# Side-chain changes in a minibinder against a DUF6855 protein

The target was a DUF6855 domain-containing protein from Gammaproteobacteria.

Target sequence: MPIQTPTGTPFQYFINSEEAAIVIVTQNENRHDYQLSALVDLYQWLRNDCQGEWVYLGTKREQEEADPNTVEIWARSPNNPVNGFYGLTPGRRGQFATYIPSILEHMGVVEIEHNARNNRVRAIIR

Starting binder sequence: QKKLEIEEEVEVEVEVEEEDGKIKMKFKFKSKLKVKDSKGNEYEQEDTVEIELSHGDGLSKEDLEALKKFRESKKKFIEEIEKQ

Computed backbone of the complex, before any changes:
Amino acid sequence: MPIQTPTGTPFQYFINSEEAAIVIVTQNENRHDYQLSALVDLYQWLRNDCQGEWVYLGTKREQEEADPNTVEIWARSPNNPVNGFYGLTPGRRGQFATYIPSILEHMGVVEIEHNARNNRVRAIIR
Amino acid sequence: QKKLEIEEEVEVEVEVEEEDGKIKMKFKFKSKLKVKDSKGNEYEQEDTVEIELSHGDGLSKEDLEALKKFRESKKKFIEEIEKQ
């Protein structure tokens, strides 16, 4: 079963062991790849730094400025664990907030709103 | 030249642990790979891999090798179908 973005668009992913990366493949066969560490790093940030509160996803392409206080800006921040973009392919390093939170949701460790736009995410704390 | 229809479903189970404020996630990935050839024959493979990610750490060498084997198993499955 394909995984769905917050707005319901199906995508698939696989792991590239040679680069320790998550590779996203959309229906149009566009590919994004992100450091695999994003899974644990984002969850810890949402759980510990955001204390399980709702955070806007704020999805943006690499070329666009990310909004403050969003998952997207965190994912490209010089202060995150990887000192910048989790995205690995120049020109396609954005849209982190669409795919990585959706994978975590599929894993059952975050909750995501499923509105037409302006969706938020929060860690599920147990 | 032949065209295969390839569909993969990945199920994941995750266990979250916390020690001294540091999150560790243990992942169990189970894939079901379905392949349909140009003649309409259908083939299925299931495979499982477990890995562990700790915040601030990379994957262990053992986990990287397990992921490699997991990926290679799927690739070999597809290649064997292509040879038929």

All structures and binding effects described here were computed, not measured.

## Step 1: p.Ile51Leu/p.Arg71Ala

In the prediction, p.Ile51Leu/p.Arg71Ala appeared beneficial to binding, and this variant became the parent sequence. Binder position 51, on strand 3, only grazed target Leu36 before and after. On the binder's helix, Arg71 had brushed target Ile15, Asn16 and Glu18, whereas Ala71 brushed Ser17. Elsewhere, binder Val10 gained packing against target Tyr13 and Phe14, and binder Gly56 a backbone hydrogen bond to target Asp41. The binder may have settled differently, though neither change could be credited alone.

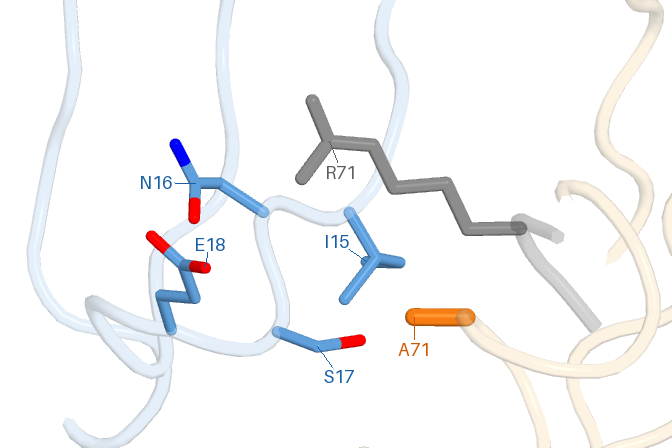
The p.Arg71Ala site, with the old side chain in gray, the new one in orange, and target Ile15, Asn16, Ser17 and Glu18 in blue. These views use one predicted model apiece and draw its polar contacts as dashes; the text goes by what most predictions agree on, which may be fewer bonds.

## Step 2: p.Val10Leu/p.Phe29Ser

With p.Val10Leu/p.Phe29Ser swapped in, the design ended up a much weaker predicted binder than the parent sequence. On binder strand 2, Phe29 had lain against target Tyr13, Ile15, Leu36 and Met107, while serine made no lasting contact. On strand 1, Leu10 kept target Phe14 but lost Tyr13. Stripping a large ring from a hydrophobic patch was the likelier cause.

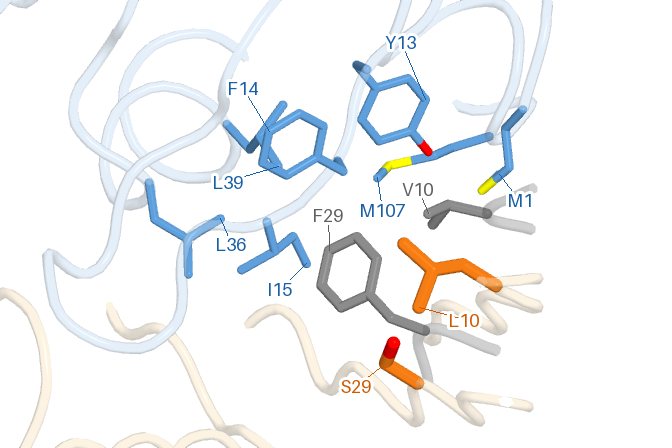
The p.Val10Leu/p.Phe29Ser sites with target Tyr13, Phe14, Ile15, Leu36 and Met107.

## Step 3: p.His55Tyr/p.Leu67Gln

Following p.His55Tyr/p.Leu67Gln, the target was predicted to be bound worse than by the parent sequence. In a binder loop, Tyr55 retained histidine's packing against target Asp41, Gln44 and Pro81, without its hydrogen bond to Gln44. On the helix, Gln67 traded target Ala20 for Ile15 and lost the backbone hydrogen bond to Ser17. Binder Val10 also came away from target Tyr13 and Phe14. Either change could have been responsible.

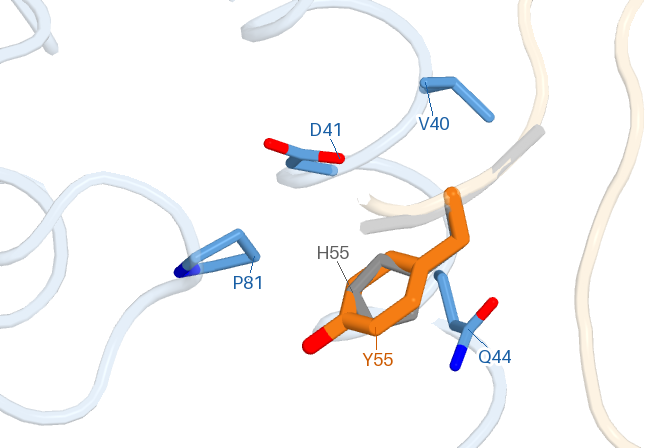
The p.His55Tyr site with target Val40, Asp41, Gln44 and Pro81.

## Step 4: p.Glu18Lys/p.Met25Tyr

The p.Glu18Lys/p.Met25Tyr variant was expected to bind far less tightly than the parent sequence. It could not be placed reliably on the target, so only the old contacts offered clues. Binder Glu18, on strand 1, had formed a salt bridge with target Arg47, which lysine would tend to repel. Binder Met25, on strand 2, had fitted against target Val40 and Tyr43, where a rigid ring might have been too bulky.

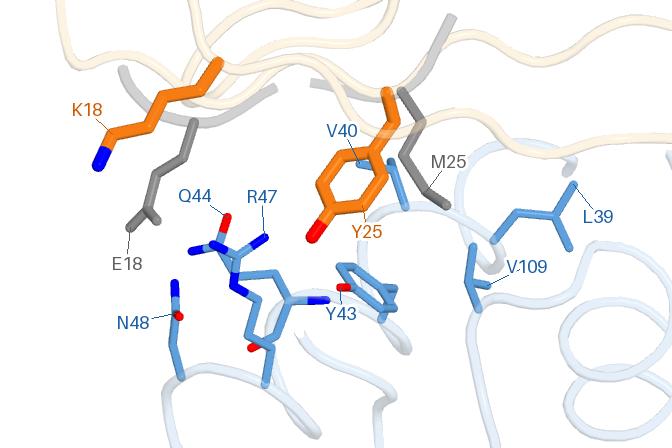
The p.Glu18Lys/p.Met25Tyr variant laid onto the earlier design's pose, with target Val40, Tyr43 and Arg47.

## Step 5: p.Ile23Val/p.Leu67Met

For p.Ile23Val/p.Leu67Met, computed binding was greatly weakened relative to the parent sequence. Binder Ile23, on strand 2, had spanned target Val40, Tyr43, Gln44 and Arg47. Valine, one carbon smaller, kept only Tyr43 and Gln44. Binder Met67 held on to target Ser17 but exchanged Ala20 for Ile15. Both changes preserved hydrophobicity, suggesting that shape mattered at one or both sites.

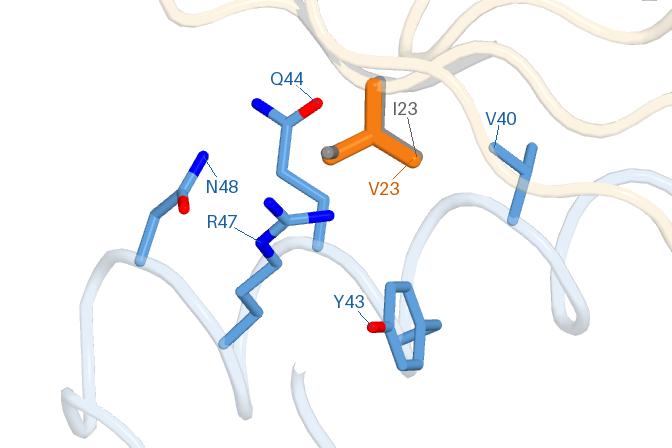
The p.Ile23Val site with target Val40, Tyr43, Gln44 and Arg47.

## Step 6: p.Leu53Ile

Introduced into the binder, p.Leu53Ile gave an improved predicted affinity and joined the parent sequence. On strand 3, leucine had touched target Leu36 and Val40, whereas isoleucine rested on Val40 alone. Binder Phe27 now also reached Val40, while binder His55 left target Pro81. Beta-branched residues generally suit strands, so isoleucine may have steadied the sheet over this target helix, but the contacts alone did not explain the gain.

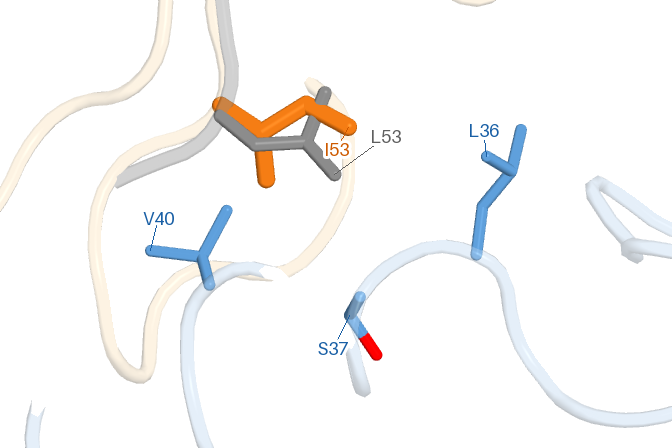
The p.Leu53Ile site with target Leu36, Ser37 and Val40.

## Step 7: p.His55Tyr

On its own, p.His55Tyr appeared beneficial to modelled binding and was carried forward. Tyrosine gave up histidine's hydrogen bonds to target Asp41 and Gln44 but packed against both and reached Pro81, so the larger ring's coverage probably outweighed the loss. Binder Met25 also gained target Met107, and binder Ile53 gained target Ser37. This pointed to Gln67 as the problem in step 3, although the parent sequence had since acquired Ile53.

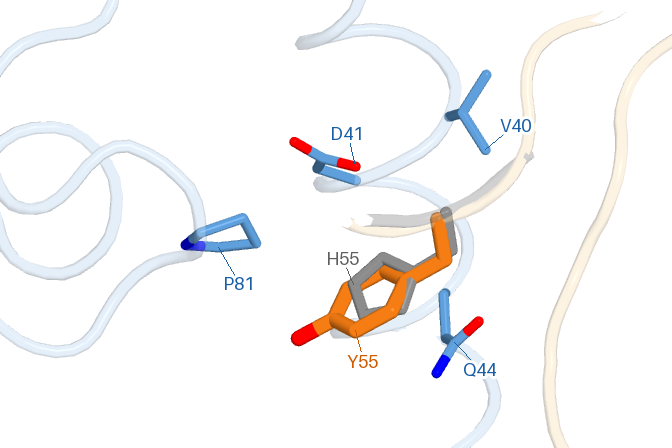
The p.His55Tyr change beside target Val40, Asp41, Gln44 and Pro81.

## Step 8: p.Leu67Glu

Swapping in p.Leu67Glu left a much weaker binder in the prediction. Leucine had nestled against target Ser17 and Ala20, with a backbone hydrogen bond to Ser17. Glutamate kept only the Ser17 packing, and binder Val10, Met25 and Phe27 lost some contact too. A carboxylate is costly to pull out of water, which probably made it a poor match for this partly nonpolar spot.

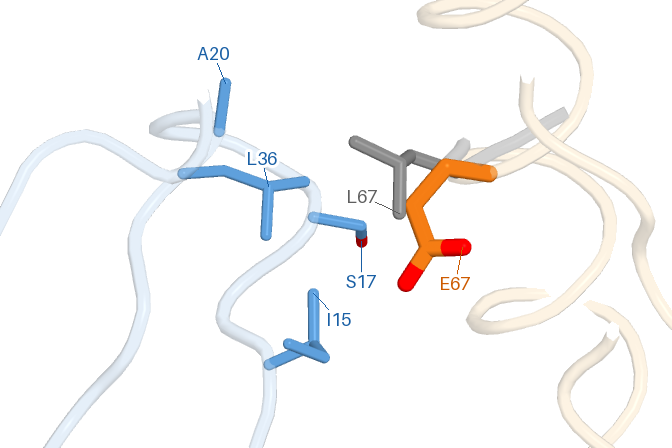
The p.Leu67Glu site with target Ile15, Ser17, Ala20 and Leu36.

## Step 9: p.Val16Lys/p.Phe29Leu

After p.Val16Lys/p.Phe29Leu, the target was expected to be bound far worse than by the parent sequence. No trustworthy bound arrangement emerged. Binder Val16, on strand 1, had leaned on target Tyr43, and binder Phe29 on target Tyr13, Ile15 and Leu36. Adding a charge at one hydrophobic site and removing a ring from another could each have hurt.

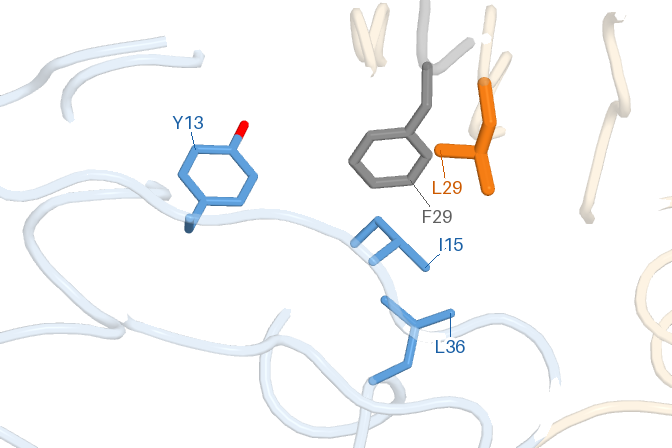
The p.Phe29Leu site with target Tyr13, Ile15 and Leu36.

## Step 10: p.Met25Ser

The p.Met25Ser variant was predicted to bind far less tightly than the parent sequence. Methionine had stretched across target Val40, Tyr43 and Met107. Serine replaced all of that with a hydrogen bond to target Gln44, and binder Ile23 slipped off target Tyr43. The new polar contact apparently could not make up for burying a long, flexible, nonpolar side chain.

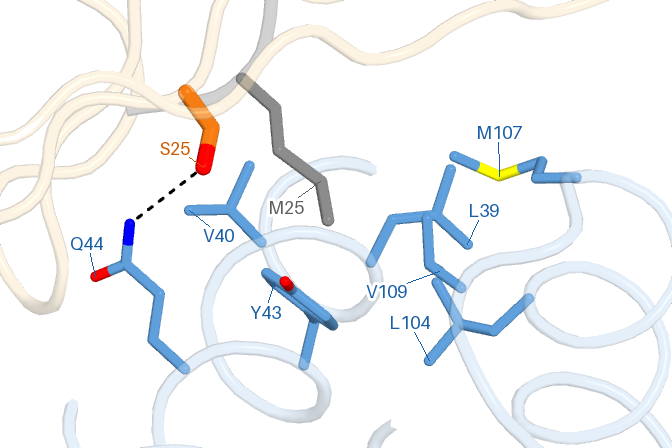
The p.Met25Ser site with target Val40, Tyr43, Gln44 and Met107.

## Step 11: p.Val10Ala/p.Ser54Asp

For p.Val10Ala/p.Ser54Asp, the prediction was sharply weakened binding relative to the parent sequence. Binder Ala10 still met target Tyr13 but fell short of Phe14. Binder position 54, on strand 3, only skimmed target Val40 and Asp41 in either form, though aspartate put like charges near each other. Binder Ile23 also lost its backbone hydrogen bond to target Gln44. Lost packing, repulsion or both were plausible causes.

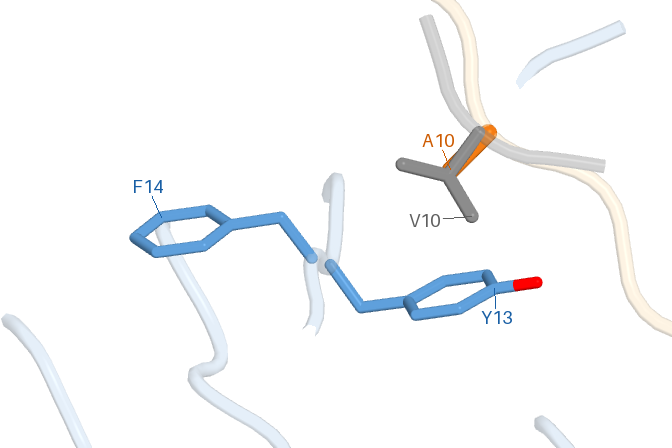
The p.Val10Ala site with target Tyr13 and Phe14.

## Step 12: p.Glu8Phe/p.Val12Ile

Introducing p.Glu8Phe/p.Val12Ile compromised the computed affinity. Both positions lay on binder strand 1. Phe8 sat against target Phe14 as glutamate had, and Ile12 kept target Met107 while adding Tyr13. The contacts did not account for the decline, a reminder that extra hydrophobic contact need not improve a design.

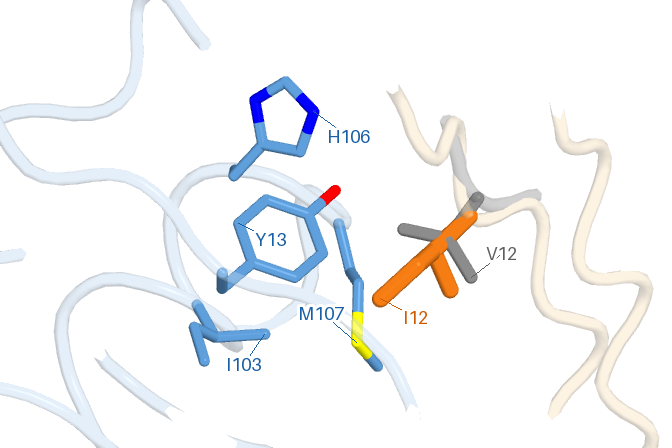
The p.Val12Ile site with target Tyr13, Ile103, His106 and Met107.

## Step 13: p.Ile23Leu/p.Tyr55Trp

Together, p.Ile23Leu/p.Tyr55Trp appeared highly detrimental to predicted binding. Binder Leu23 still packed against target Tyr43, Gln44 and Arg47 but lost the backbone hydrogen bond to Gln44. Binder Trp55, despite its size, kept only Gln44 and let go of target Asp41 and Pro81. Altered branching may have shifted the strand, or the indole may have fitted poorly where tyrosine had sat.

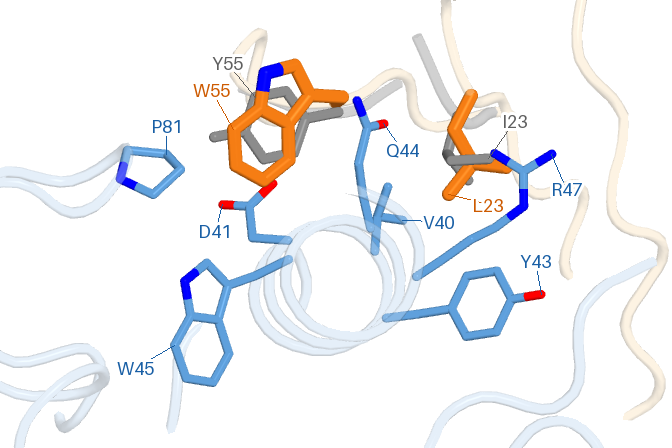
The p.Ile23Leu/p.Tyr55Trp sites with target Asp41, Tyr43, Gln44, Arg47 and Pro81.

## Step 14: p.Ile23Glu

With p.Ile23Glu swapped in, the modelled binder ended up far weaker. Glutamate formed a salt bridge with target Arg47, but gave up the packing against Tyr43 and the backbone hydrogen bond to Gln44. Binder Met25 also lost target Met107. As this change came alone, it suggested that nonpolar fit and backbone placement were worth more here than an added charge pair.

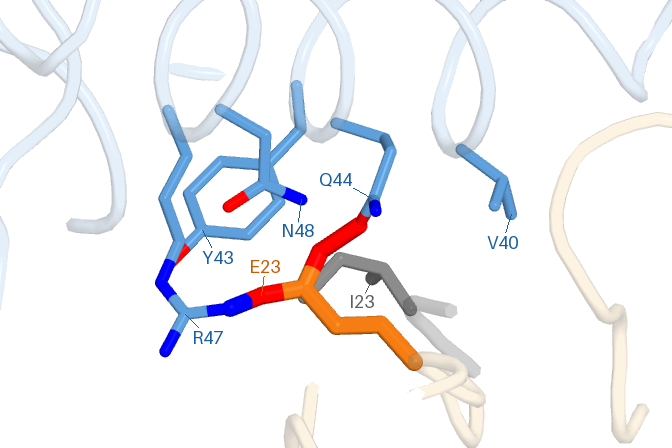
The p.Ile23Glu site with target Tyr43, Gln44 and Arg47.

## Step 15: p.Gly21Glu/p.Ile23Glu

Following p.Gly21Glu/p.Ile23Glu, the target was predicted to be bound much worse than by the parent sequence. Binder loop residue Gly21 had lightly touched target Gln44 and Asn48, while Glu21 found no consistent partner. Binder Glu23 again paired with target Arg47, but binder Glu18 lost its own salt bridge there. The clustered glutamates may have competed for the arginine, on top of the loss of isoleucine.

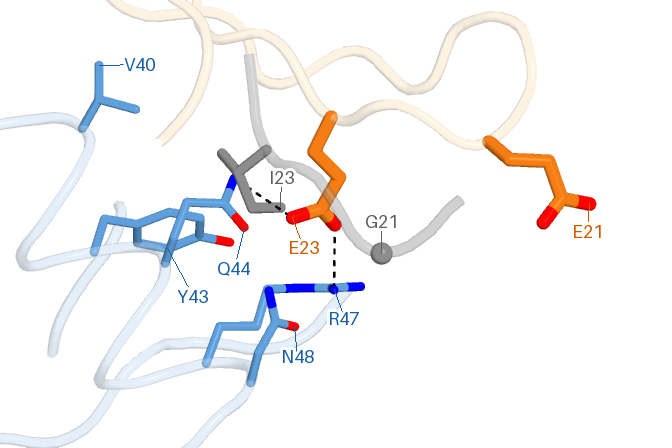
The p.Gly21Glu/p.Ile23Glu sites with target Tyr43, Gln44, Arg47 and Asn48.

## Step 16: p.Lys22Ile

The p.Lys22Ile variant was computed to bind about as tightly as the parent sequence and was not kept. Either side chain at this strand 2 position made only glancing contact with target Gln44. Side chains alternate faces along a strand, so binder residue 22 probably pointed away from the surface that its neighbor Ile23 occupied.

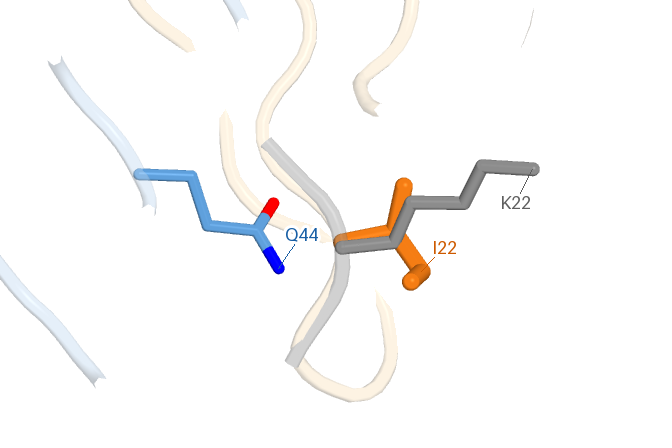
The p.Lys22Ile site with target Gln44.

## Step 17: p.Leu67Met

For p.Leu67Met, predicted binding was weakened relative to the parent sequence. Methionine preserved the packing and backbone hydrogen bond with target Ser17 but moved from Ala20 to Ile15, and binder Phe29 lost target Leu36. Every replacement tried at binder position 67 lost Ala20, suggesting that leucine's shape fitted best. The larger drop in step 5 hinted that Val23 had added its own cost, albeit in an earlier parent sequence.

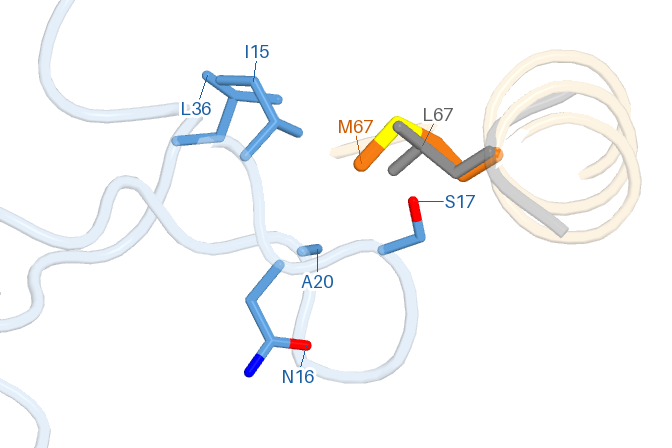
The p.Leu67Met site with target Ile15, Ser17, Ala20 and Leu36.

## What the predictions favored

The best design came from step 7 and carried p.Ile51Leu/p.Leu53Ile/p.His55Tyr/p.Arg71Ala. It was predicted to bind far better than the starting binder, with a confidently modelled interface.

Final binder sequence: QKKLEIEEEVEVEVEVEEEDGKIKMKFKFKSKLKVKDSKGNEYEQEDTVELEISYGDGLSKEDLEALKKFAESKKKFIEEIEKQ

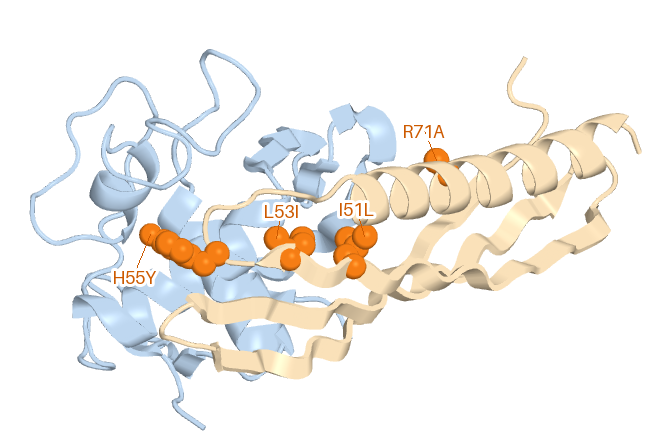
The whole final complex, with the target in pale blue, the binder in pale orange, and side chains that differ from the start as orange spheres.

The predictions favored a mostly hydrophobic sheet face centered on binder strand 2. That meant isoleucine at 23 against target Tyr43, Gln44 and Arg47, and a long nonpolar methionine at 25 over target Val40, Tyr43 and Met107. Binder Phe27, never varied, covered target Leu39, Val40 and Met107. Binder Phe29 covered target Tyr13, Ile15 and Leu36, although the case for its ring rested on paired changes.

Around that core, the favored binder had valines at 10, 12, 14 and 16, an acidic residue at 18 facing target Arg47, and beta-branched Ile53 over target Val40. Binder Tyr55 reached target Pro81, and binder Leu67 sat against target Ser17 and Ala20.

The predictions went against putting small polar or charged residues at the hydrophobic positions, even when they added a hydrogen bond or salt bridge. Similar side chains were not interchangeable either, so the target seemed to ask for a particular length and branching as well as hydrophobicity.